# Mutating a helical minibinder against ribosomal protein bL21

The target is the large ribosomal subunit protein bL21 from an unclassified Candidatus Saccharibacteria.

Target sequence: MADKTTKKAVIATGGKQYLVSEGETLLVELLTPAKDASFEALMVIDGDNVTVGAPIVEGVKVTADITEQVVKADKITAIRYKAKKRVHKTKGHRQRHTQIKITKIS

Starting binder: GREEREIRKIVNAIERILETDPSKRVLSNIQRILYFLLHIAIEGDFEEGILRIKDLLIRVKIMIANQ

Folding the sequences together gives this model.
């Protein structure tokens, strides 16, 4: 299927914005425990048709499944800086995220 | 690549929307989106996008102030 049929949206959650596509899996700021999530869209991109909300696009919902409620930072492939004098300040405080899969932008 | 193409598409559309003299509420939302896009463009070293987005932010700020 060509890209022109893929709907995208900009959503905001946890003080951050994300450009998302239907079917995309992404990490967002930690969400309240649930089976799924629903977001308002700040903008919807449907092929060449872009709709901007004031501040949300009315009549549009972005729905997602919560595929993993809590994902810790240790799942992120990160470059280790052993030669940087053993900086322990990164130790013991990891930001938690929720993994979601966008199911529909309608 | 693909990210640059998507940013270019969104920027093109925002330019067209600004020509319609949108409301302050729409302009405020566009400003929010442009800051988000600017962050992505900088991280991706997308020089064309950075310059265009900065120009659009100036335009939007002026348009908001004139409301």
């Amino acid at each position: 299927m060509a890209d022109k049929t893929t709907k995208k949206a900009v959503i905001a959650t946890g003080g951050k914005q994300y450009l998302v596509s239907e079917g995309e899996t992404l990490l967002v700021e930690l969400l309240t425990p649930a089976k799924d999530a629903s977001f308002e869209a700040l903008m919807v991109i449907d092929g060449d048709n872009v709709t901007v909300g004031a501040p949300i696009v009315e009549g549009v919902k972005v729905t997602a499944d919560i595929t993993e409620q809590v994902v810790k930072a240790d799942k992120i492939t990160a470059i280790r800086y052993k030669a940087k004098k053993r900086v322990h300040k990164t130790k013991g405080h990891r930001q938690r995220h929720t993994q979601i899969k966008i199911t529909k932008i309608s | 690549g693909r990210e640059e193409r998507e940013i270019r598409k969104i920027v093109n559309a925002i330019e067209r929307i600004l020509e319609t003299d949108p409301s302050k509420r729409v302009l405020s939302n566009i400003q929010r989106i442009l800051y988000f896009l600017l962050h992505i463009a900088i991280e991706g070293d997308f020089e064309e996008g950075i310059l265009r987005i900065k120009d659009l932010l100036i335009r939007v700020k002026i348009m908001i102030a004139n409301q």

The structures and the effects on binding described here are all computed from models, and none of it has been tested at the bench.

## Position 9, by the target's G47–D48 loop

Here's the takeaway for K9F: predicted binding deteriorated. In the starting design, K9 sat on helix 1 and made only slight contact with the target's I45 and G47. F9 rested against D48 and V50 instead, and the binder's E6 picked up a salt bridge with the target's K8. Those are gains on paper, so the contacts don't explain the drop. The starting design remained the current lead.

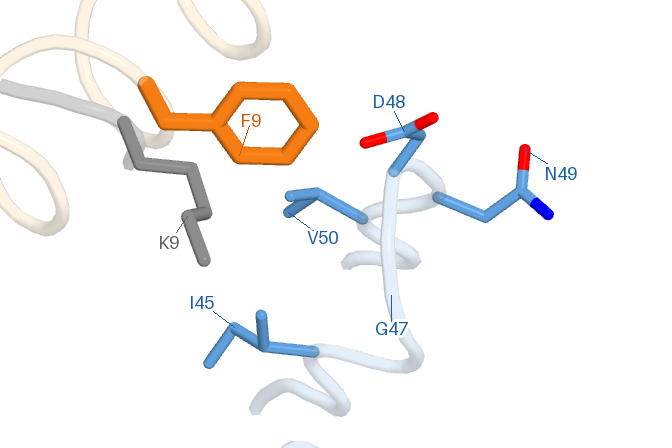
Close-up of K9F near the target's I45, G47, D48, N49 and V50, with the old side chain in gray, the new one in orange and the target's residues in blue. Dashes in these pictures mark polar contacts in a single prediction; the discussion ignores those that don't recur across predictions.

For the K9R/R32N variant, the predicted strength of binding shrank. R9 reached D48 on the target and formed a salt bridge, a sensible pairing of opposite charges. On helix 2, however, R32 had been lying against the target's L42, and the shorter N32 managed only a light touch on Q17. The binder's R25 also lost its hydrogen bond to the backbone of A54. The losses may have outweighed the new salt bridge, but with two mutations made together, neither can be blamed on its own. The current lead was unchanged.

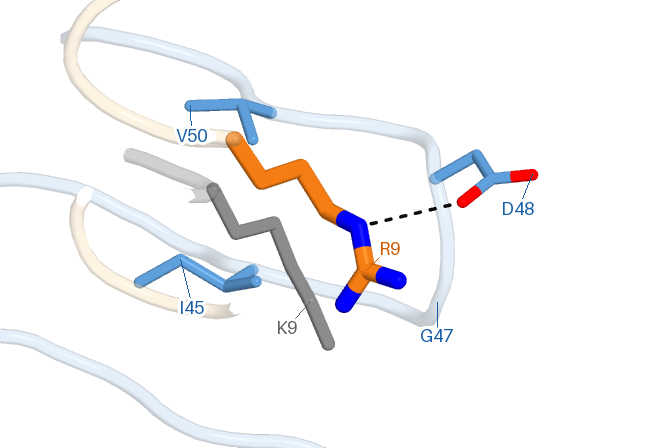
Close-up of K9R, with the target's I45, G47, D48 and V50.

## Positions 17, 29 and 30, around V52 and the G53–P55 loop

I17F, compared with the current lead, was predicted to reduce affinity for the target. I17 is on helix 1 and packed against the target's V52. F17 packed there too, and E6 again gained a salt bridge with K8. Nothing in these contacts accounts for the weaker prediction. I17 stayed in the current lead.

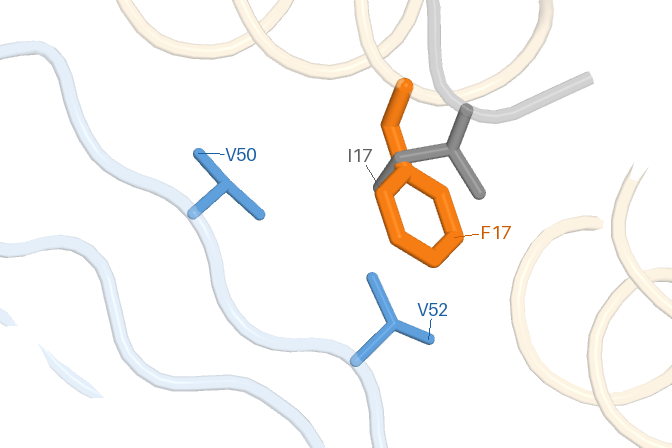
Close-up of I17F beside the target's V50 and V52.

For the binder carrying N29H, the association with the target was predicted to be strongly disfavored relative to the current lead. N29, on helix 2, had been busy: its side chain hydrogen-bonded to the backbone of the target's L42, G53 and P55, and it also packed on V52, G53 and P55. With histidine, the modeled position was too uncertain to read any contacts from. A likely reason is that the larger ring could not take over the role of the compact asparagine. N29 was kept.

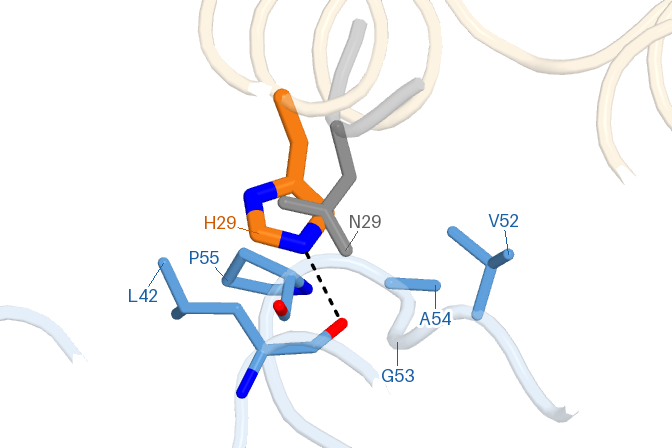
Close-up of N29H, with the target's L42, V52, G53, A54 and P55.

The I30M variant was assessed on the same question, binding to the target, and it was predicted to bind far more strongly than the current lead. I30 on helix 2 packed against V52, and M30 did the same. The other visible change was that the binder's R32 now also packed on the target's Q17. Methionine is unbranched and more flexible than isoleucine, which may have helped it settle against V52, though the contacts alone don't account for so large a gain. I30M was carried forward, making this the current lead.

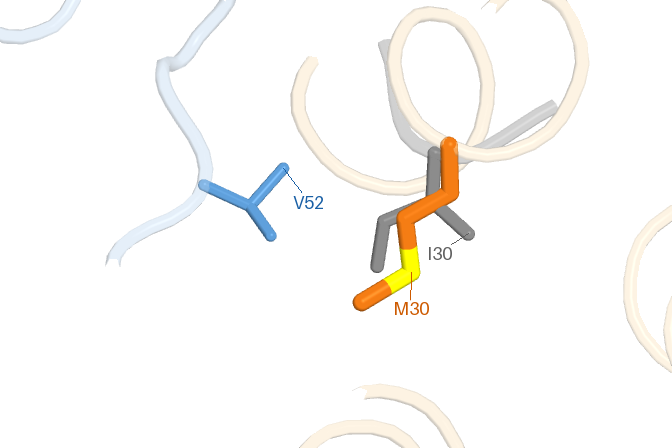
Close-up of I30M against the target's V52.

I17L, applied to this binder, yielded a looser predicted binder of the target. In the current lead, I17 grazed V50 and V52, and L17 grazed the same two residues. The differences were in its neighbors: M30 no longer packed on V52, and R32 no longer packed on Q17. Since leucine is as greasy as isoleucine and the same size, the cost probably came through those neighbors. The current lead kept I17.

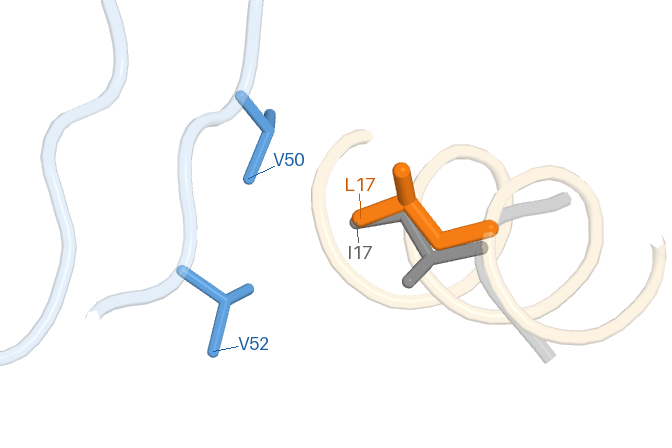
Close-up of I17L, with the target's V50 and V52.

## Positions 25 and 36 on helix 2, with position 9 again

Here's the takeaway for F36D: predicted binding deteriorated badly. F36 had been packing on four target residues, V10, Q17, Y18 and L19. No trustworthy placement came out for D36. The probable reason is simple: a small, negatively charged side chain is a poor replacement for a large nonpolar one on a patch containing V10 and L19. F36 stayed.

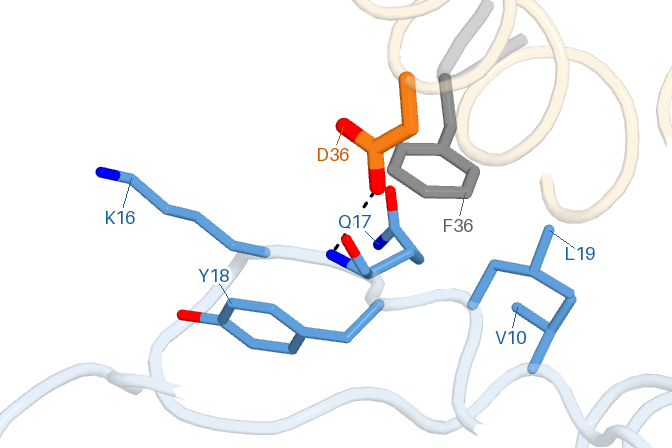
Close-up of F36D, with the target's V10, K16, Q17, Y18 and L19.

For the R25W variant, the predicted strength of binding shrank a great deal. R25 packed on the target's A54, whereas W25 made only glancing contact with it. R32's packing on Q17 disappeared as well. Tryptophan is bulky, aromatic and uncharged, and it seems to be a poor stand-in for arginine here. The current lead held on to R25.

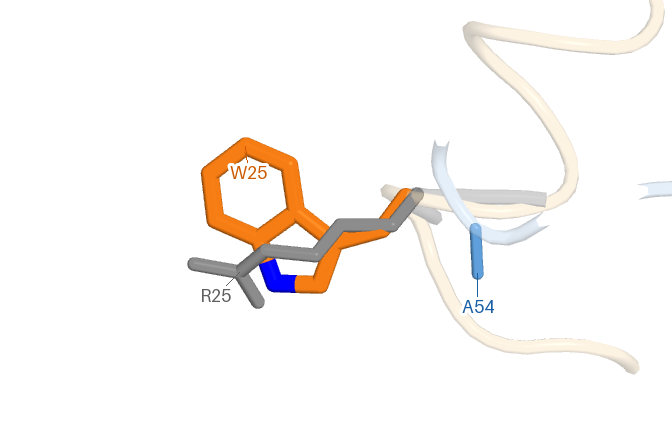
Close-up of R25W beside the target's A54.

K9F/F36L, compared with the current lead, was predicted to enhance affinity for the target. K9 had been hydrogen-bonded to the backbone of G47; F9 gave that up and packed on the target's A2, D48 and V50. L36 covered the same four residues as F36 had: V10, Q17, Y18 and L19. The binder's I40 gained packing on L19, while R32 lost its contacts with Q17 and L42. Extra nonpolar contact may explain the net gain, but this candidate can't say which mutation earned it. K9F had been predicted to weaken the starting design, so its surroundings may matter. Both mutations were carried forward, joining I30M in the current lead.

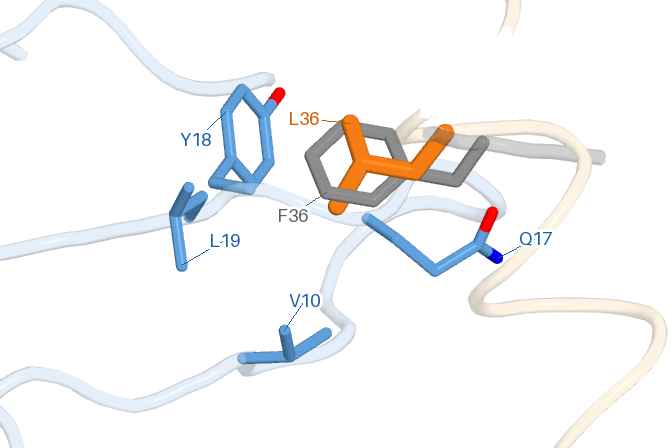
Close-up of F36L, with the target's V10, Q17, Y18 and L19.

## Positions 13, 36 and 29, from V50 to the loop

For the binder carrying A13L, the association with the target was predicted to be strongly disfavored relative to the current lead. A13 is a small residue on helix 1 that packed on the target's V50. The model gave no reliable placement for L13. Leucine is considerably larger than alanine, so crowding is the likeliest explanation. A13 was retained.

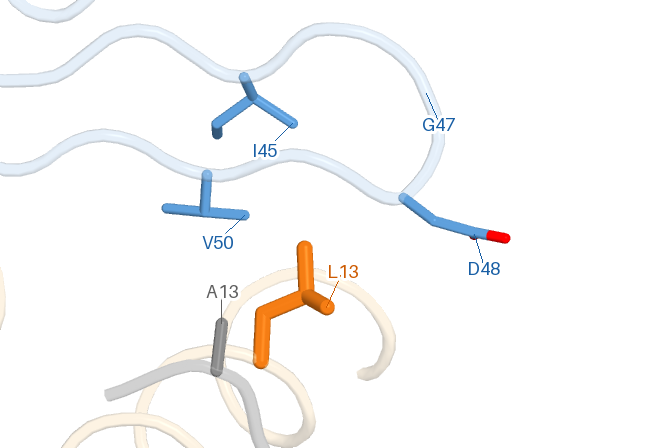
Close-up of A13L, with the target's I45, G47, D48 and V50.

The L36F variant put phenylalanine back at position 36, and its binding to the target was predicted to be far weaker than that of the current lead. F36 still packed on V10, Q17, Y18 and L19, exactly as L36 did. What went missing was I40's packing on L19. The smaller, non-aromatic leucine may leave I40 the room it needs. This candidate isolates position 36, and it supports leucine there when F9 and M30 are present. L36 stayed in the current lead.

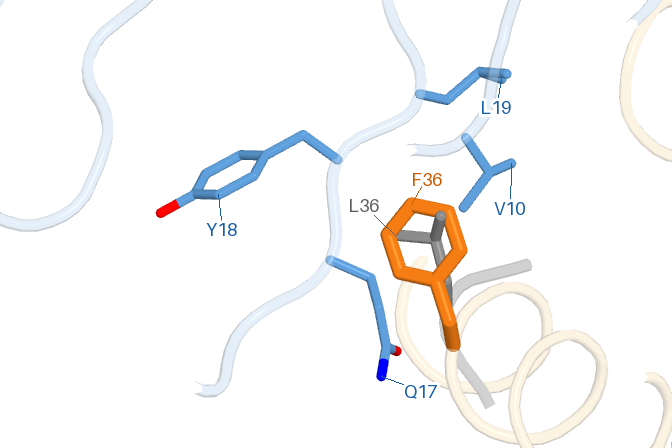
Close-up of L36F, with the target's V10, Q17, Y18 and L19.

N29I, applied to this binder, yielded a much looser predicted binder of the target. N29 was hydrogen-bonded to the backbone of L42, G53 and P55 and packed on P55. I29 packed on L42, V52 and P55, which is more nonpolar contact, but all three hydrogen bonds were gone. R25 also stopped packing on A54. Isoleucine's side chain cannot hydrogen-bond, and that is the probable cost. N29 remained.

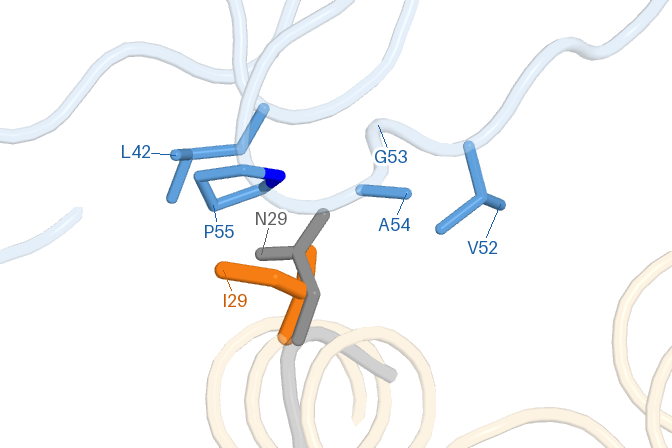
Close-up of N29I, with the target's L42, V52, G53, A54 and P55.

Here's the takeaway for N29Q/I33F: predicted binding deteriorated severely. N29 brought the same hydrogen bonds as before, and I33, also on helix 2, packed on the target's M43. Neither Q29 nor F33 could be placed with confidence. Both new side chains are larger than the ones they replaced, which may have been the trouble, but the pair was tested together and the blame can't be divided. The current lead was unchanged.

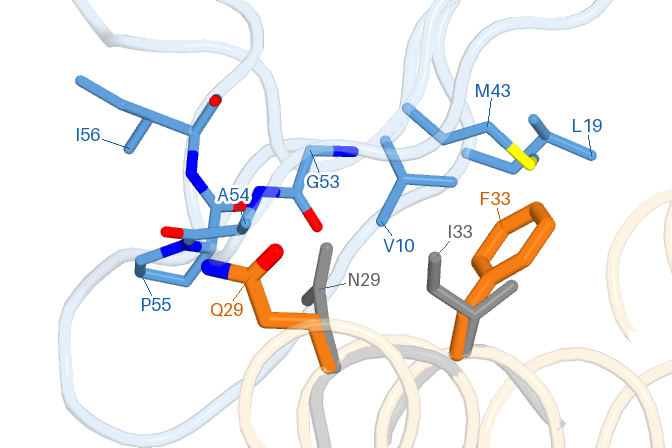
N29Q/I33F laid onto the earlier design's pose, with the target's V10, L19, M43, G53, A54, P55 and I56.

## The start of helix 1, with positions 25 and 29

For the E6Y variant, the predicted strength of binding shrank dramatically. E6 both packed on the target's K8 and formed a salt bridge with it. Y6 kept the packing but not the salt bridge, and N29's new packing on L42 evidently didn't compensate. Tyrosine carries no negative charge to pair with the lysine, which is the likely reason. E6 was kept.

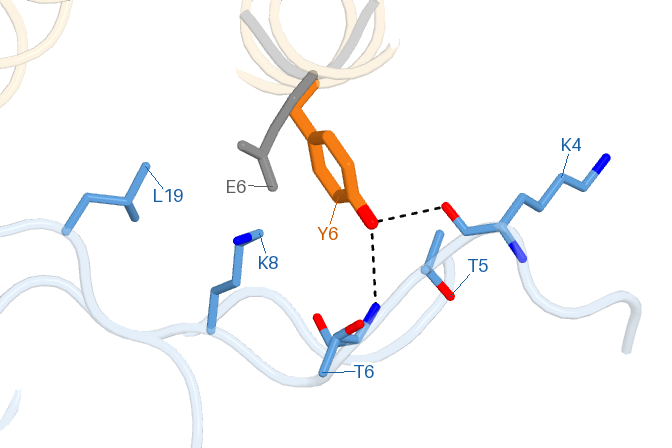
Close-up of E6Y, with the target's K4, T5, T6, K8 and L19.

R2I, compared with the current lead, was predicted to preserve affinity for the target. R2, near the start of helix 1, packed on the target's D3 and formed a salt bridge with it. I2 had no lasting contact with the target at all. Losing a charge pair at no predicted cost suggests that this one contributed little. With no gain to show, R2I was not carried forward.

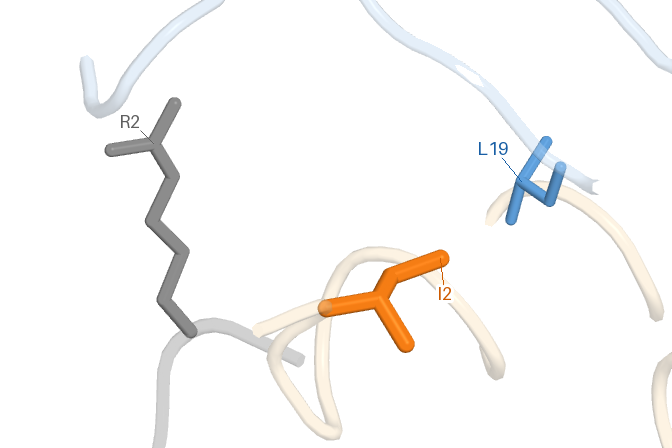
Close-up of R2I, with the old binder laid onto the new pose, near the target's L19.

For the binder carrying N29T, the association with the target was predicted to be favored over the current lead. Of N29's three backbone hydrogen bonds, T29 kept one, to G53, while packing on L42, V52, G53 and P55. Nearby, R32 gained packing on L42 and I33 gained packing on V52. Threonine is small and has both a hydroxyl and a methyl group, so it can hydrogen-bond and still offer a nonpolar surface, which may be why it suited this mixed spot. N29T was carried forward into the current lead.

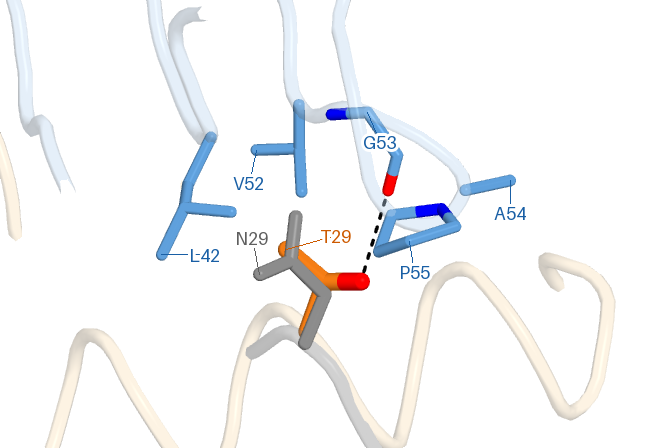
Close-up of N29T, with the target's L42, V52, G53, A54 and P55.

The R2P/R25K variant was predicted to bind the target about as strongly as the current lead. R2 had only brushed M1, and P2 had no lasting contact. R25 packed on A54 and hydrogen-bonded to its backbone; K25 kept the packing and lost the bond. I10 on helix 1 also lost its packing on L19. Lysine retains arginine's positive charge, which may have softened the change, but the two mutations weren't separated. Neither was carried forward.

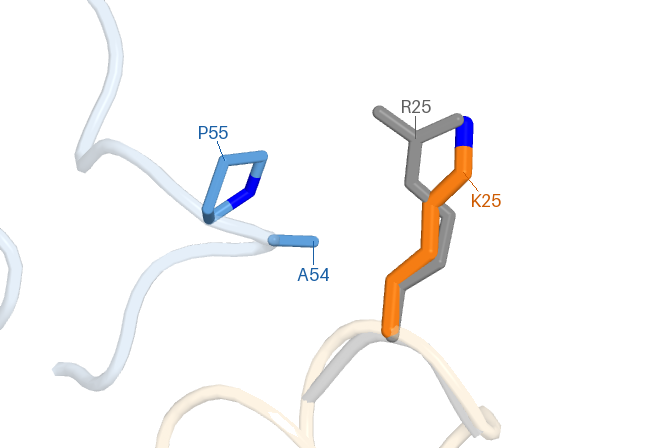
Close-up of R25K, with the target's A54 and P55.

E6W, applied to this binder, yielded a far looser predicted binder of the target. W6 packed on the target's T6, K8 and I45, a wider set of contacts than E6 had, yet the salt bridge with K8 was lost. As with tyrosine, the missing negative charge is the likely reason. E6 stayed.

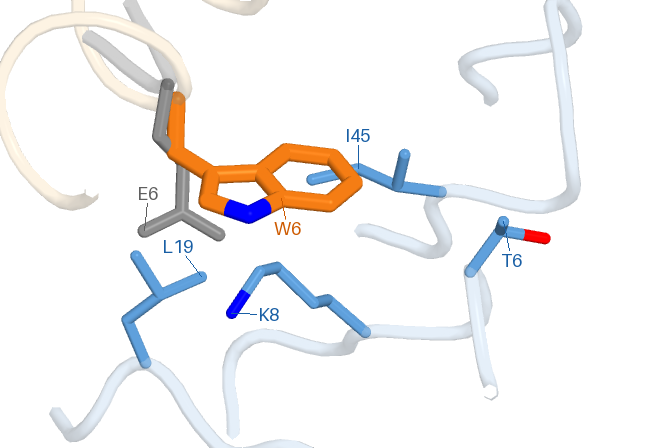
Close-up of E6W, with the target's T6, K8, L19 and I45.

## The best design and what this target wants

The best design overall was therefore the N29T candidate, which carries K9F/N29T/I30M/F36L relative to the start. It was predicted to bind far more strongly than the starting design, and its interface was modeled with confidence.

Final design: GREEREIRFIVNAIERILETDPSKRVLSTMQRILYLLLHIAIEGDFEEGILRIKDLLIRVKIMIANQ

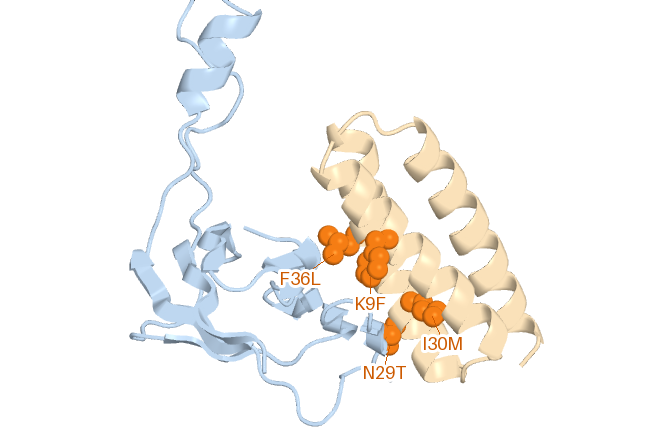
The whole final complex, with the target in pale blue, the binder in pale orange and the side chains that differ from the start as orange spheres.

The predictions favor a mostly nonpolar binder surface with a few well-placed polar groups. On helix 1, position 6 wants a negative charge for the target's K8; both aromatic replacements were predicted to be far worse, even though they still packed there. Position 13 wants something small against V50. Isoleucine is the best choice tried at position 17, though the contacts don't show why.

On helix 2, position 29 wants a compact side chain that can hydrogen-bond to the loop backbone and also touch L42, V52 and P55. Threonine was favored over asparagine, while isoleucine and histidine fared much worse. Position 30 favors methionine against V52. Position 36 needs a nonpolar side chain for V10, Q17, Y18 and L19, with leucine preferred in the later background and aspartate best avoided. Position 25 favors arginine; lysine may be tolerated, but tryptophan is not.

Some lessons are less certain. Phenylalanine at position 9 was part of a winning pair but was predicted to hurt on its own in the starting design. I33 packs on L42, M43 and V52 in the final model, but it was only ever changed alongside N29. Position 2 appears to matter little. The broader caution is that more contact did not reliably mean stronger predicted binding: on this target, gaining packing at the expense of a salt bridge or hydrogen bond often looked like a bad trade.